Interviewer: The target is a putative transcriptional regulator from Bacillota: MTRHKRERFKQLRRAYGTQDKVGAAVGVTGTMIRYIENGNATPSGKLMLKLSFLFDTPVNELFPDVEMEAQSEAVLDALR

The starting minibinder is: SEERRRAIERVRREIRETLRELERIAEEIEASSGGPEAERLLEEQHRLQERYKALVAEYRRLRAQ

The predicted pose of the binder on its target:
Amino acid sequence: MTRHKRERFKQLRRAYGTQDKVGAAVGVTGTMIRYIENGNATPSGKLMLKLSFLFDTPVNELFPDVEMEAQSEAVLDALR
Amino acid sequence: SEERRRAIERVRREIRETLRELERIAEEIEASSGGPEAERLLEEQHRLQERYKALVAEYRRLRAQ
């Protein structure tokens, strides 16, 4: 089942290898990569950056659901 | 409108606090060994995400008045 929020992540992960292989590259389990890929978990900012570097792809493309929420006008105003 | 301003500031503080908790729980999930502990932490992350969404919605309502 495809989670619409993270389809680019899934494409890049499949091109890189298994979920276990990605997990080994960034220091988490393959199960954690599965949770992240399917939208069941949202990674820490540090892990997002590691995945962005691994896939040579900006965080906002890998995690568009997170980017949309973080850049809402209300959130940006609240954090200022 | 002083009451509204105080409510806005309270919600802003709660948003910031919830975001800190969300980052902390994400780190705990990533460090977990999986199994029941990871499932419990994922449930907590979900509850915090729902709280975050509710706070943002409340902030919007207060700012739109």
């Amino acid at each position: 089942m495809t989670r619409h929020k993270r389809e680019r992540f899934k494409q890049l992960r499949r091109a890189y290898g298994t979920q276990d292989k990605v997990g080994a590259a960034v220091g988490v389990t393959g199960t954690m990569i599965r949770y992240i890929e399917n939208g069941n978990a949202t990674p820490s900012g540090k892990l997002m950056l590691k995945l962005s570097f691994l896939f040579d792809t900006p965080v906002n493309e890998l995690f568009p659901d997170v980017e949309m929420e973080a850049q809402s006008e209300a959130v940006l105003d609240a954090l200022r | 409108s002083e009451e509204r301003r105080r409510a806005i500031e309270r919600v802003r503080r709660e948003i910031r606090e919830t975001l800190r908790e969300l980052e902390r729980i994400a780190e705990e999930i990533e460090a977990s060994s999986g199994g029941p502990e990871a499932e419990r932490l994922l449930e907590e992350q979900h509850r915090l995400q729902e709280r975050y969404k509710a706070l943002v919605a409340e902030y919007r309502r207060l700012r739109a008045q």

Designer: All structures and outcomes here come from comparing computed predictions, not from measurements.

Interviewer: What does E23K do, in the binder's first helix? The glutamate rests against target S44 and hydrogen-bonds to the backbone of target G45.

Designer: The variant is predicted to bind worse. Its placement is uncertain, but lysine probably cannot replace glutamate as a hydrogen-bond acceptor.

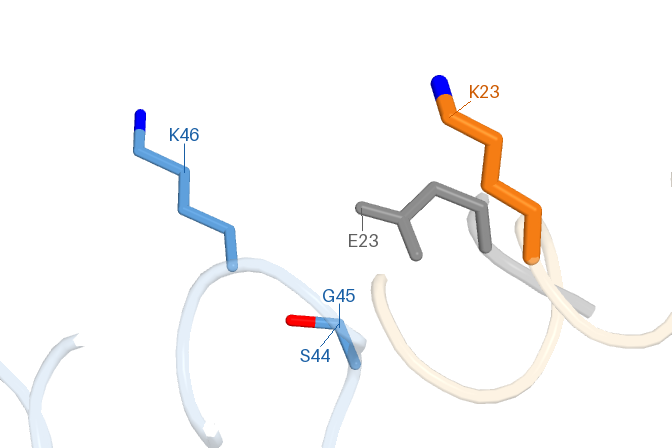
E23K beside target S44, G45 and K46, with the old side chain gray, the new one orange and target residues blue. In every panel, a dashed line is a polar contact in that particular model; some don't hold up in repeat predictions, and the text doesn't count them.

Interviewer: And A26Y with E27N? A26 sits against target S44, which E27 only grazes.

Designer: Computed binding goes down sharply, with no reliable bound arrangement. Tyrosine may be too bulky here, though the two effects aren't separated.

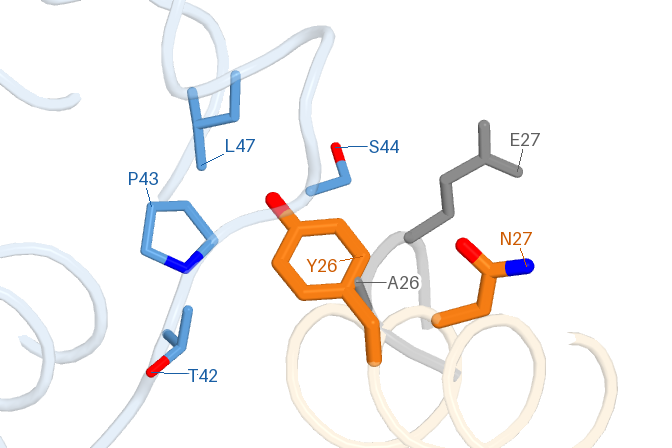
A26Y and E27N near target T42, P43, S44 and L47.

Interviewer: Binder E30 hydrogen-bonds to target S44, both backbone and side chain, and touches target L47. What about E30I?

Designer: It is predicted to bind far worse. The new contacts are uncertain, but isoleucine's side chain cannot make those hydrogen bonds, which likely matters.

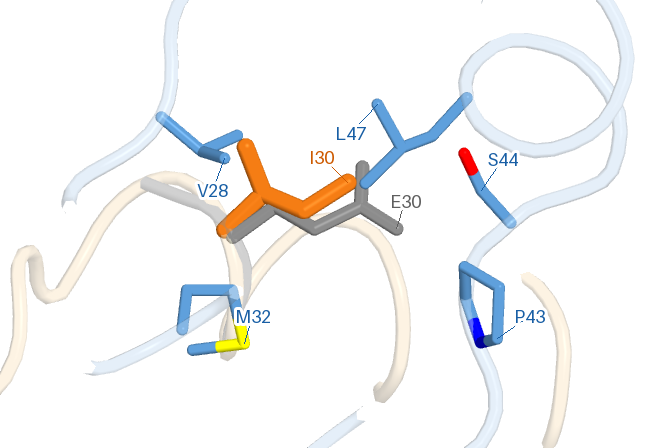
E30I, overlaid on the earlier design's pose, among target V28, M32, P43, S44 and L47.

Interviewer: How about I15L, where the isoleucine just brushes target A78?

Designer: Computed binding is about the same, so the starting design remains our template. Leucine makes the same light contact, while binder R16 loses its hydrogen bond to that alanine's backbone.

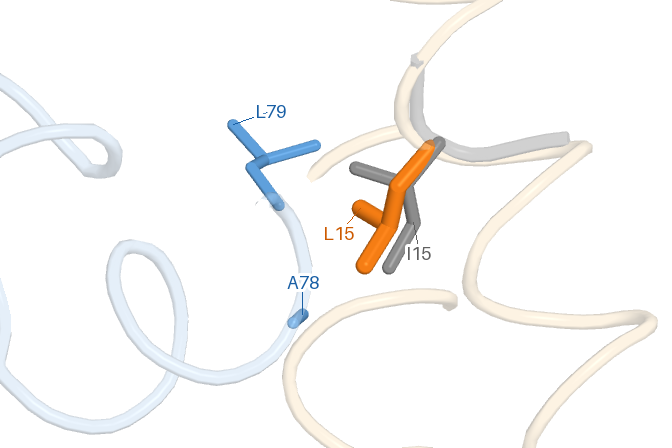
I15L near target A78 and L79.

Interviewer: In the second helix, what about A38M with Y52K? A38 has no lasting contact, and Y52 skims target E69 and V75.

Designer: Computed binding goes up, and this becomes the template. M38 lies against target Y35, while K52 has no stable partner in this model. Binder R12 trades two backbone hydrogen bonds for a salt bridge with target D77. Methionine's added nonpolar contact may help, but neither edit is tested alone.

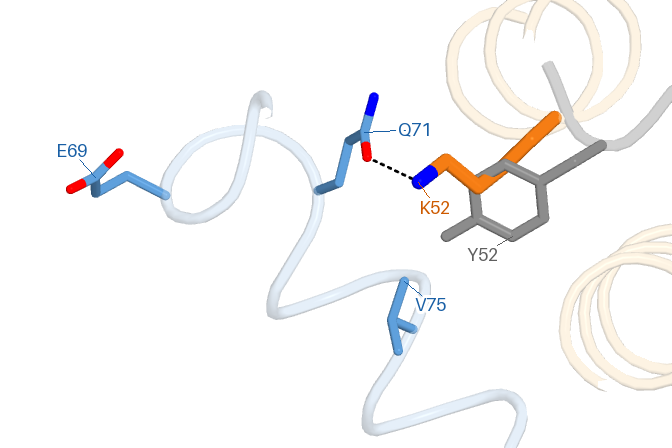
Y52K near target E69, Q71 and V75.

Interviewer: What happens with A26F alone, replacing the alanine against target S44?

Designer: Predicted binding falls steeply, and the binder cannot be placed reliably. As with tyrosine, there is probably too little room for a ring against this target loop.

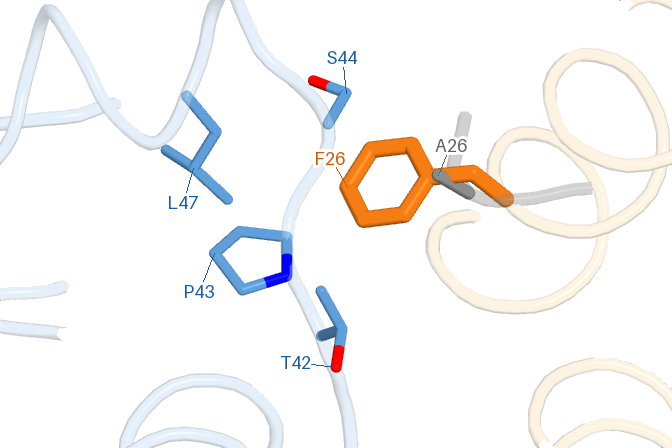
A26F beside target T42, P43, S44 and L47.

Interviewer: And L22Q? That leucine has no consistent contact with the target.

Designer: The variant is predicted to bind better and becomes the template. Glutamine has no consistent contact either. Binder I15 gains contact with target V75, and binder Q49 loses its hydrogen bond to target T42, but these shifts don't clearly explain the gain.

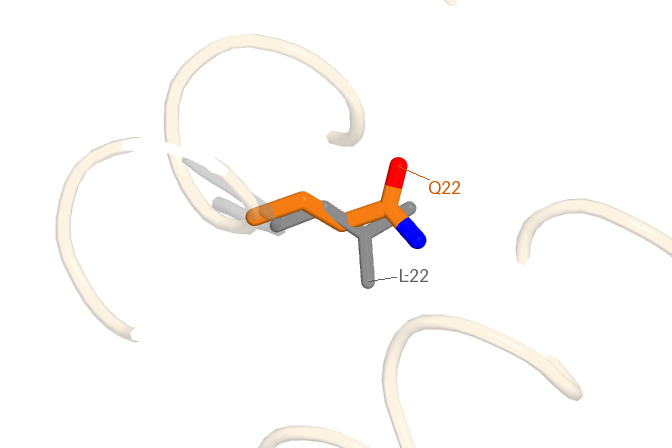
L22Q, with no target residue near enough to draw.

Interviewer: What about Q45E with Q49E? Q45 touches target T42 and hydrogen-bonds to its backbone, while Q49 grazes target E69.

Designer: Computed binding goes down. E45 loses hold of the target, and E49 puts a negative charge near target E69. The missing bond, the repulsion or both could be responsible.

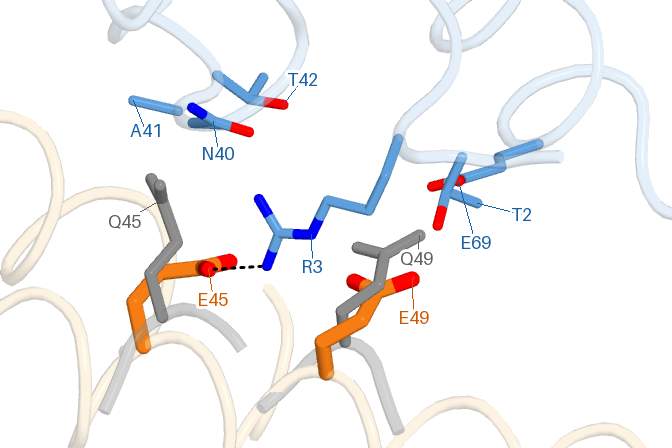
Q45E and Q49E with target T2, R3, N40, A41, T42 and E69.

Interviewer: Binder L42 nestles against target Y35 and A41. How does L42Y fare with Q49N, beside target E69?

Designer: That pair is predicted to bind far worse. Tyrosine keeps both neighbors, N49 has no lasting contact, and binder Q45 loses its packing against target T42. The larger ring may disturb the fit, though Q49N could contribute.

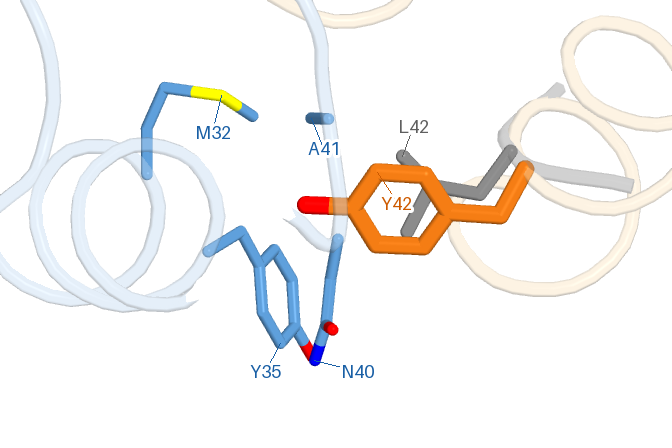
L42Y among target M32, Y35, N40 and A41.

Interviewer: And R24E with K52F? R24 has no regular target partner, while K52 forms a salt bridge with target E69 in the current template.

Designer: Predicted binding drops. F52 lies against target E69 and V75, but the salt bridge is gone, as is one between binder R63 and target E73. This acidic stretch may prefer a positive partner, though R24E also makes the binder more negative.

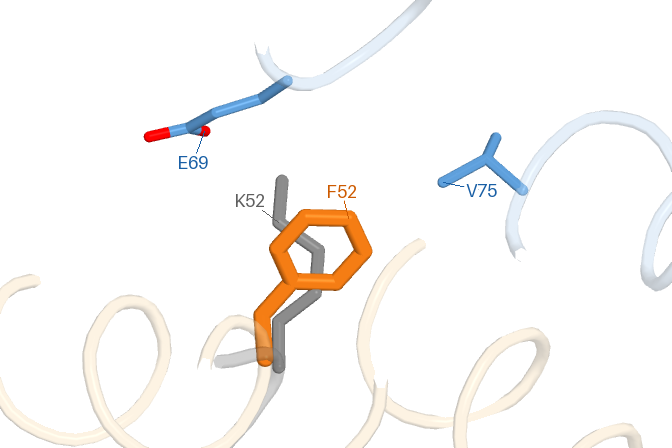
K52F beside target E69 and V75.

Interviewer: What about I29M with L42A? I29 touches target M32, and L42 touches target Y35 and A41.

Designer: Computed binding goes up greatly, and both edits enter the template. M29 reaches target M32 and A41, while A42 keeps only target Y35. Binder A26, E30 and M38 gain contacts with target P43, M32 and T31, respectively. Perhaps the flexible methionine uses room freed by alanine, letting the helices settle closer, but the gain belongs to the pair.

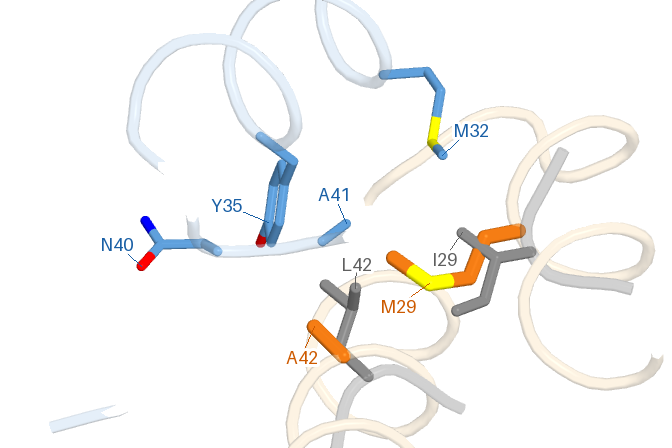
L42A and I29M among target M32, Y35, N40 and A41.

Interviewer: How about R12K with Q49R? R12 touches target D77 and A78, forming a salt bridge and a backbone hydrogen bond with the aspartate. Q49 still grazes target E69.

Designer: Predicted binding hardly moves, so the template stands. K12 keeps everything but the hydrogen bond. R49 forms salt bridges with target D65 and E69 but approaches target R6, so attraction and repulsion may cancel.

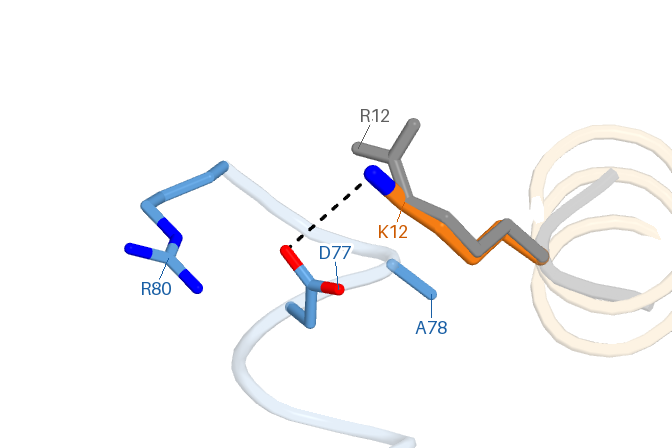
R12K near target D77, A78 and R80.

Interviewer: And E27T, where the glutamate lightly touches target S44?

Designer: There is no real change in computed binding, and the edit isn't kept. Threonine's contact is just as faint, suggesting a peripheral position.

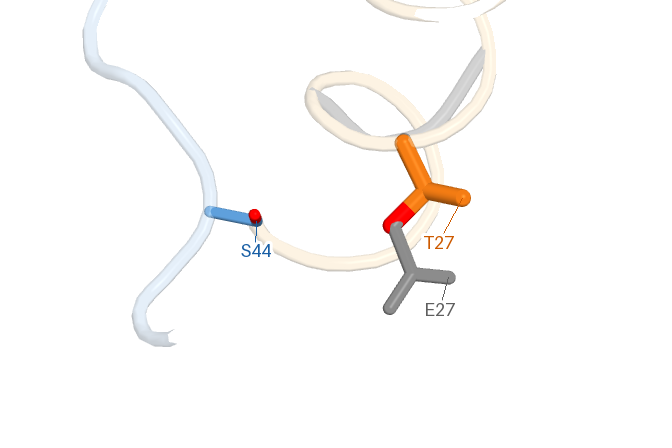
E27T beside target S44.

Interviewer: What do R16M and R63Q do? R16 rests on target A78 and hydrogen-bonds to its backbone, while R63 now only brushes target D77.

Designer: The variant is predicted to bind worse. M16 touches target L79 instead, Q63 has no stable contact, and binder R12 stops packing against target A78. Removing two positive charges near this acidic helix may matter, since the R16 hydrogen bond also disappears with I15L at little cost.

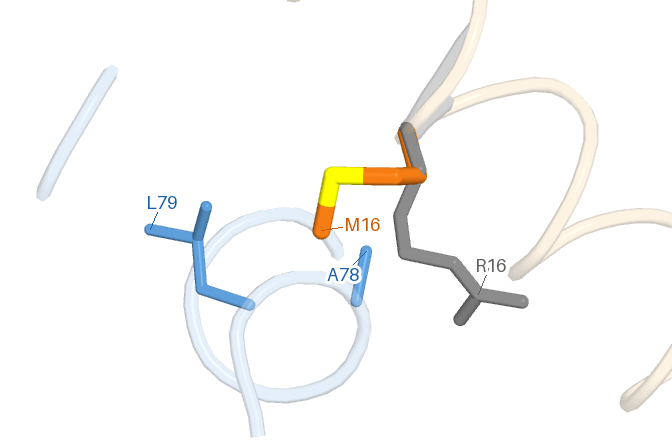
R16M near target A78 and L79.

Interviewer: Suppose R12K, at target D77 and A78, comes with S33P? That serine, in the binder's loop, skims target T29.

Designer: Computed binding stays about level, and neither edit is kept. Lysine retains the salt bridge and proline the faint contact, so the loop seems to tolerate a stiffer residue.

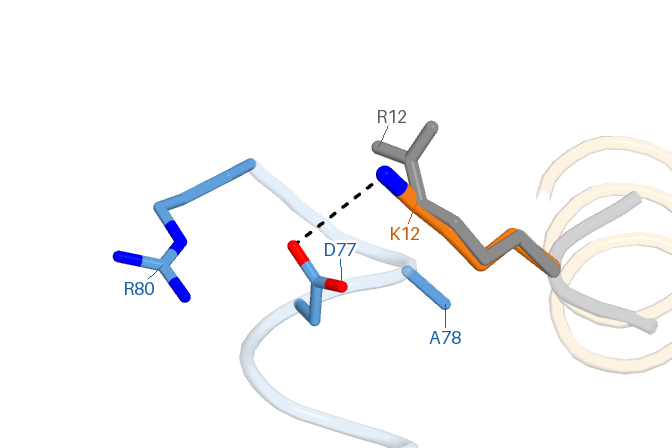
R12K with target D77, A78 and R80.

Interviewer: And R12K alone, against the same target residues?

Designer: It is predicted to bind about as well as the template, which keeps arginine. Lysine preserves the packing and salt bridge, so the backbone hydrogen bond to target D77 appears dispensable.

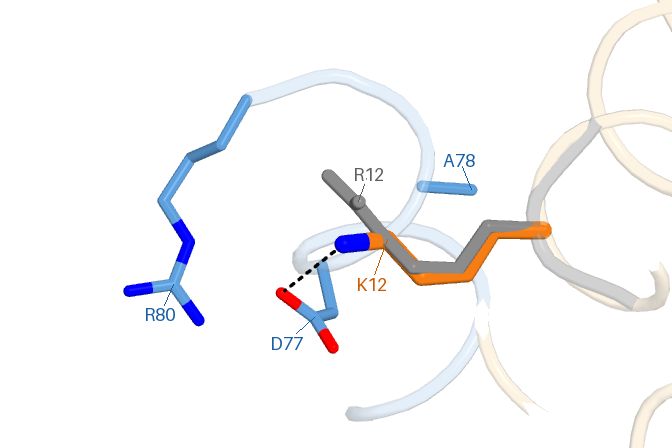
R12K alongside target D77, A78 and R80.

Interviewer: What about Q22L with K52L? Q22 now grazes target T42, and K52 lies against target E69 in a salt bridge.

Designer: Computed binding goes down. L22 has no lasting contact, L52 scarcely reaches target E69, and binder M38 loses target T31, although two hydrogen bonds appear elsewhere. Losing the charge pair and undoing the helpful L22Q may both contribute.

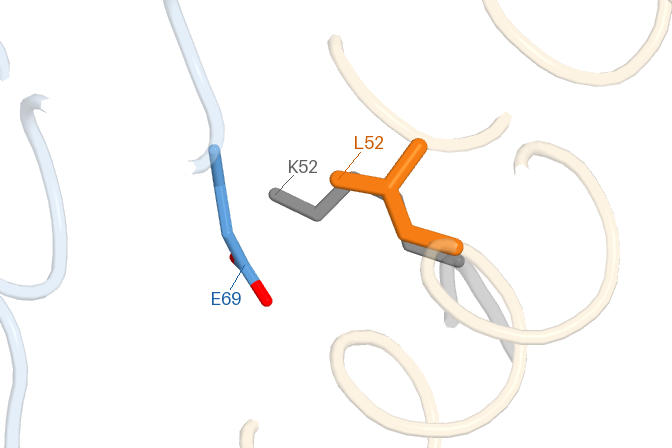
K52L beside target E69.

Interviewer: Which design is best overall?

Designer: The one carrying L22Q, I29M, A38M, L42A and Y52K. It is predicted to bind far better than the start, with a confidently modelled interface: SEERRRAIERVRREIRETLREQERIAEEMEASSGGPEMERLAEEQHRLQERKKALVAEYRRLRAQ

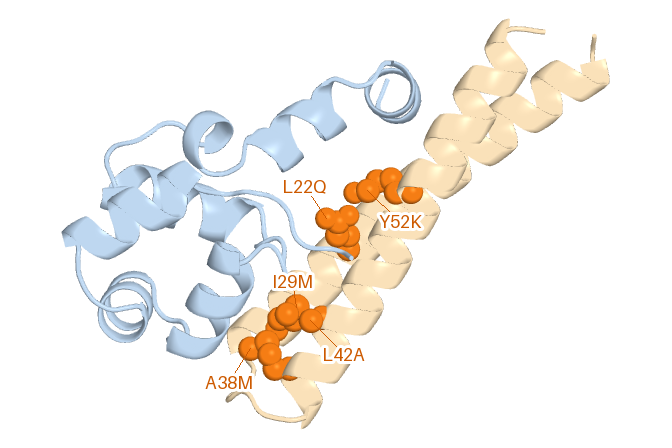
The final complex, with the target pale blue, the binder pale orange and side chains that differ from the start as orange spheres.

Interviewer: So what does this target want from a binder?

Designer: The predictions favor hydrogen-bonding side chains along target residues T42 to G45, supplied by binder E23, E30 and Q45, with a small A26 close against the loop. Over target M32, Y35 and A41, they favor flexible nonpolar M29 and M38 together with a small A42, though those edits are only seen in pairs.

Along the target's last helix, binder I15, L19 and V56 provide nonpolar contact, while R16 and Y59 add hydrogen bonds. Arginine or lysine at binder position 12 suits target D77, and lysine at 52 appears to suit target E69. Glutamine is favored over leucine at 22, for unclear reasons.

The predictions argue against an aromatic ring at binder position 26, lysine at 23 and isoleucine at 30. Less directly, paired edits warn against bulk at 42, acids at 45 and 49, and removing positive charges that face the target's acidic helix.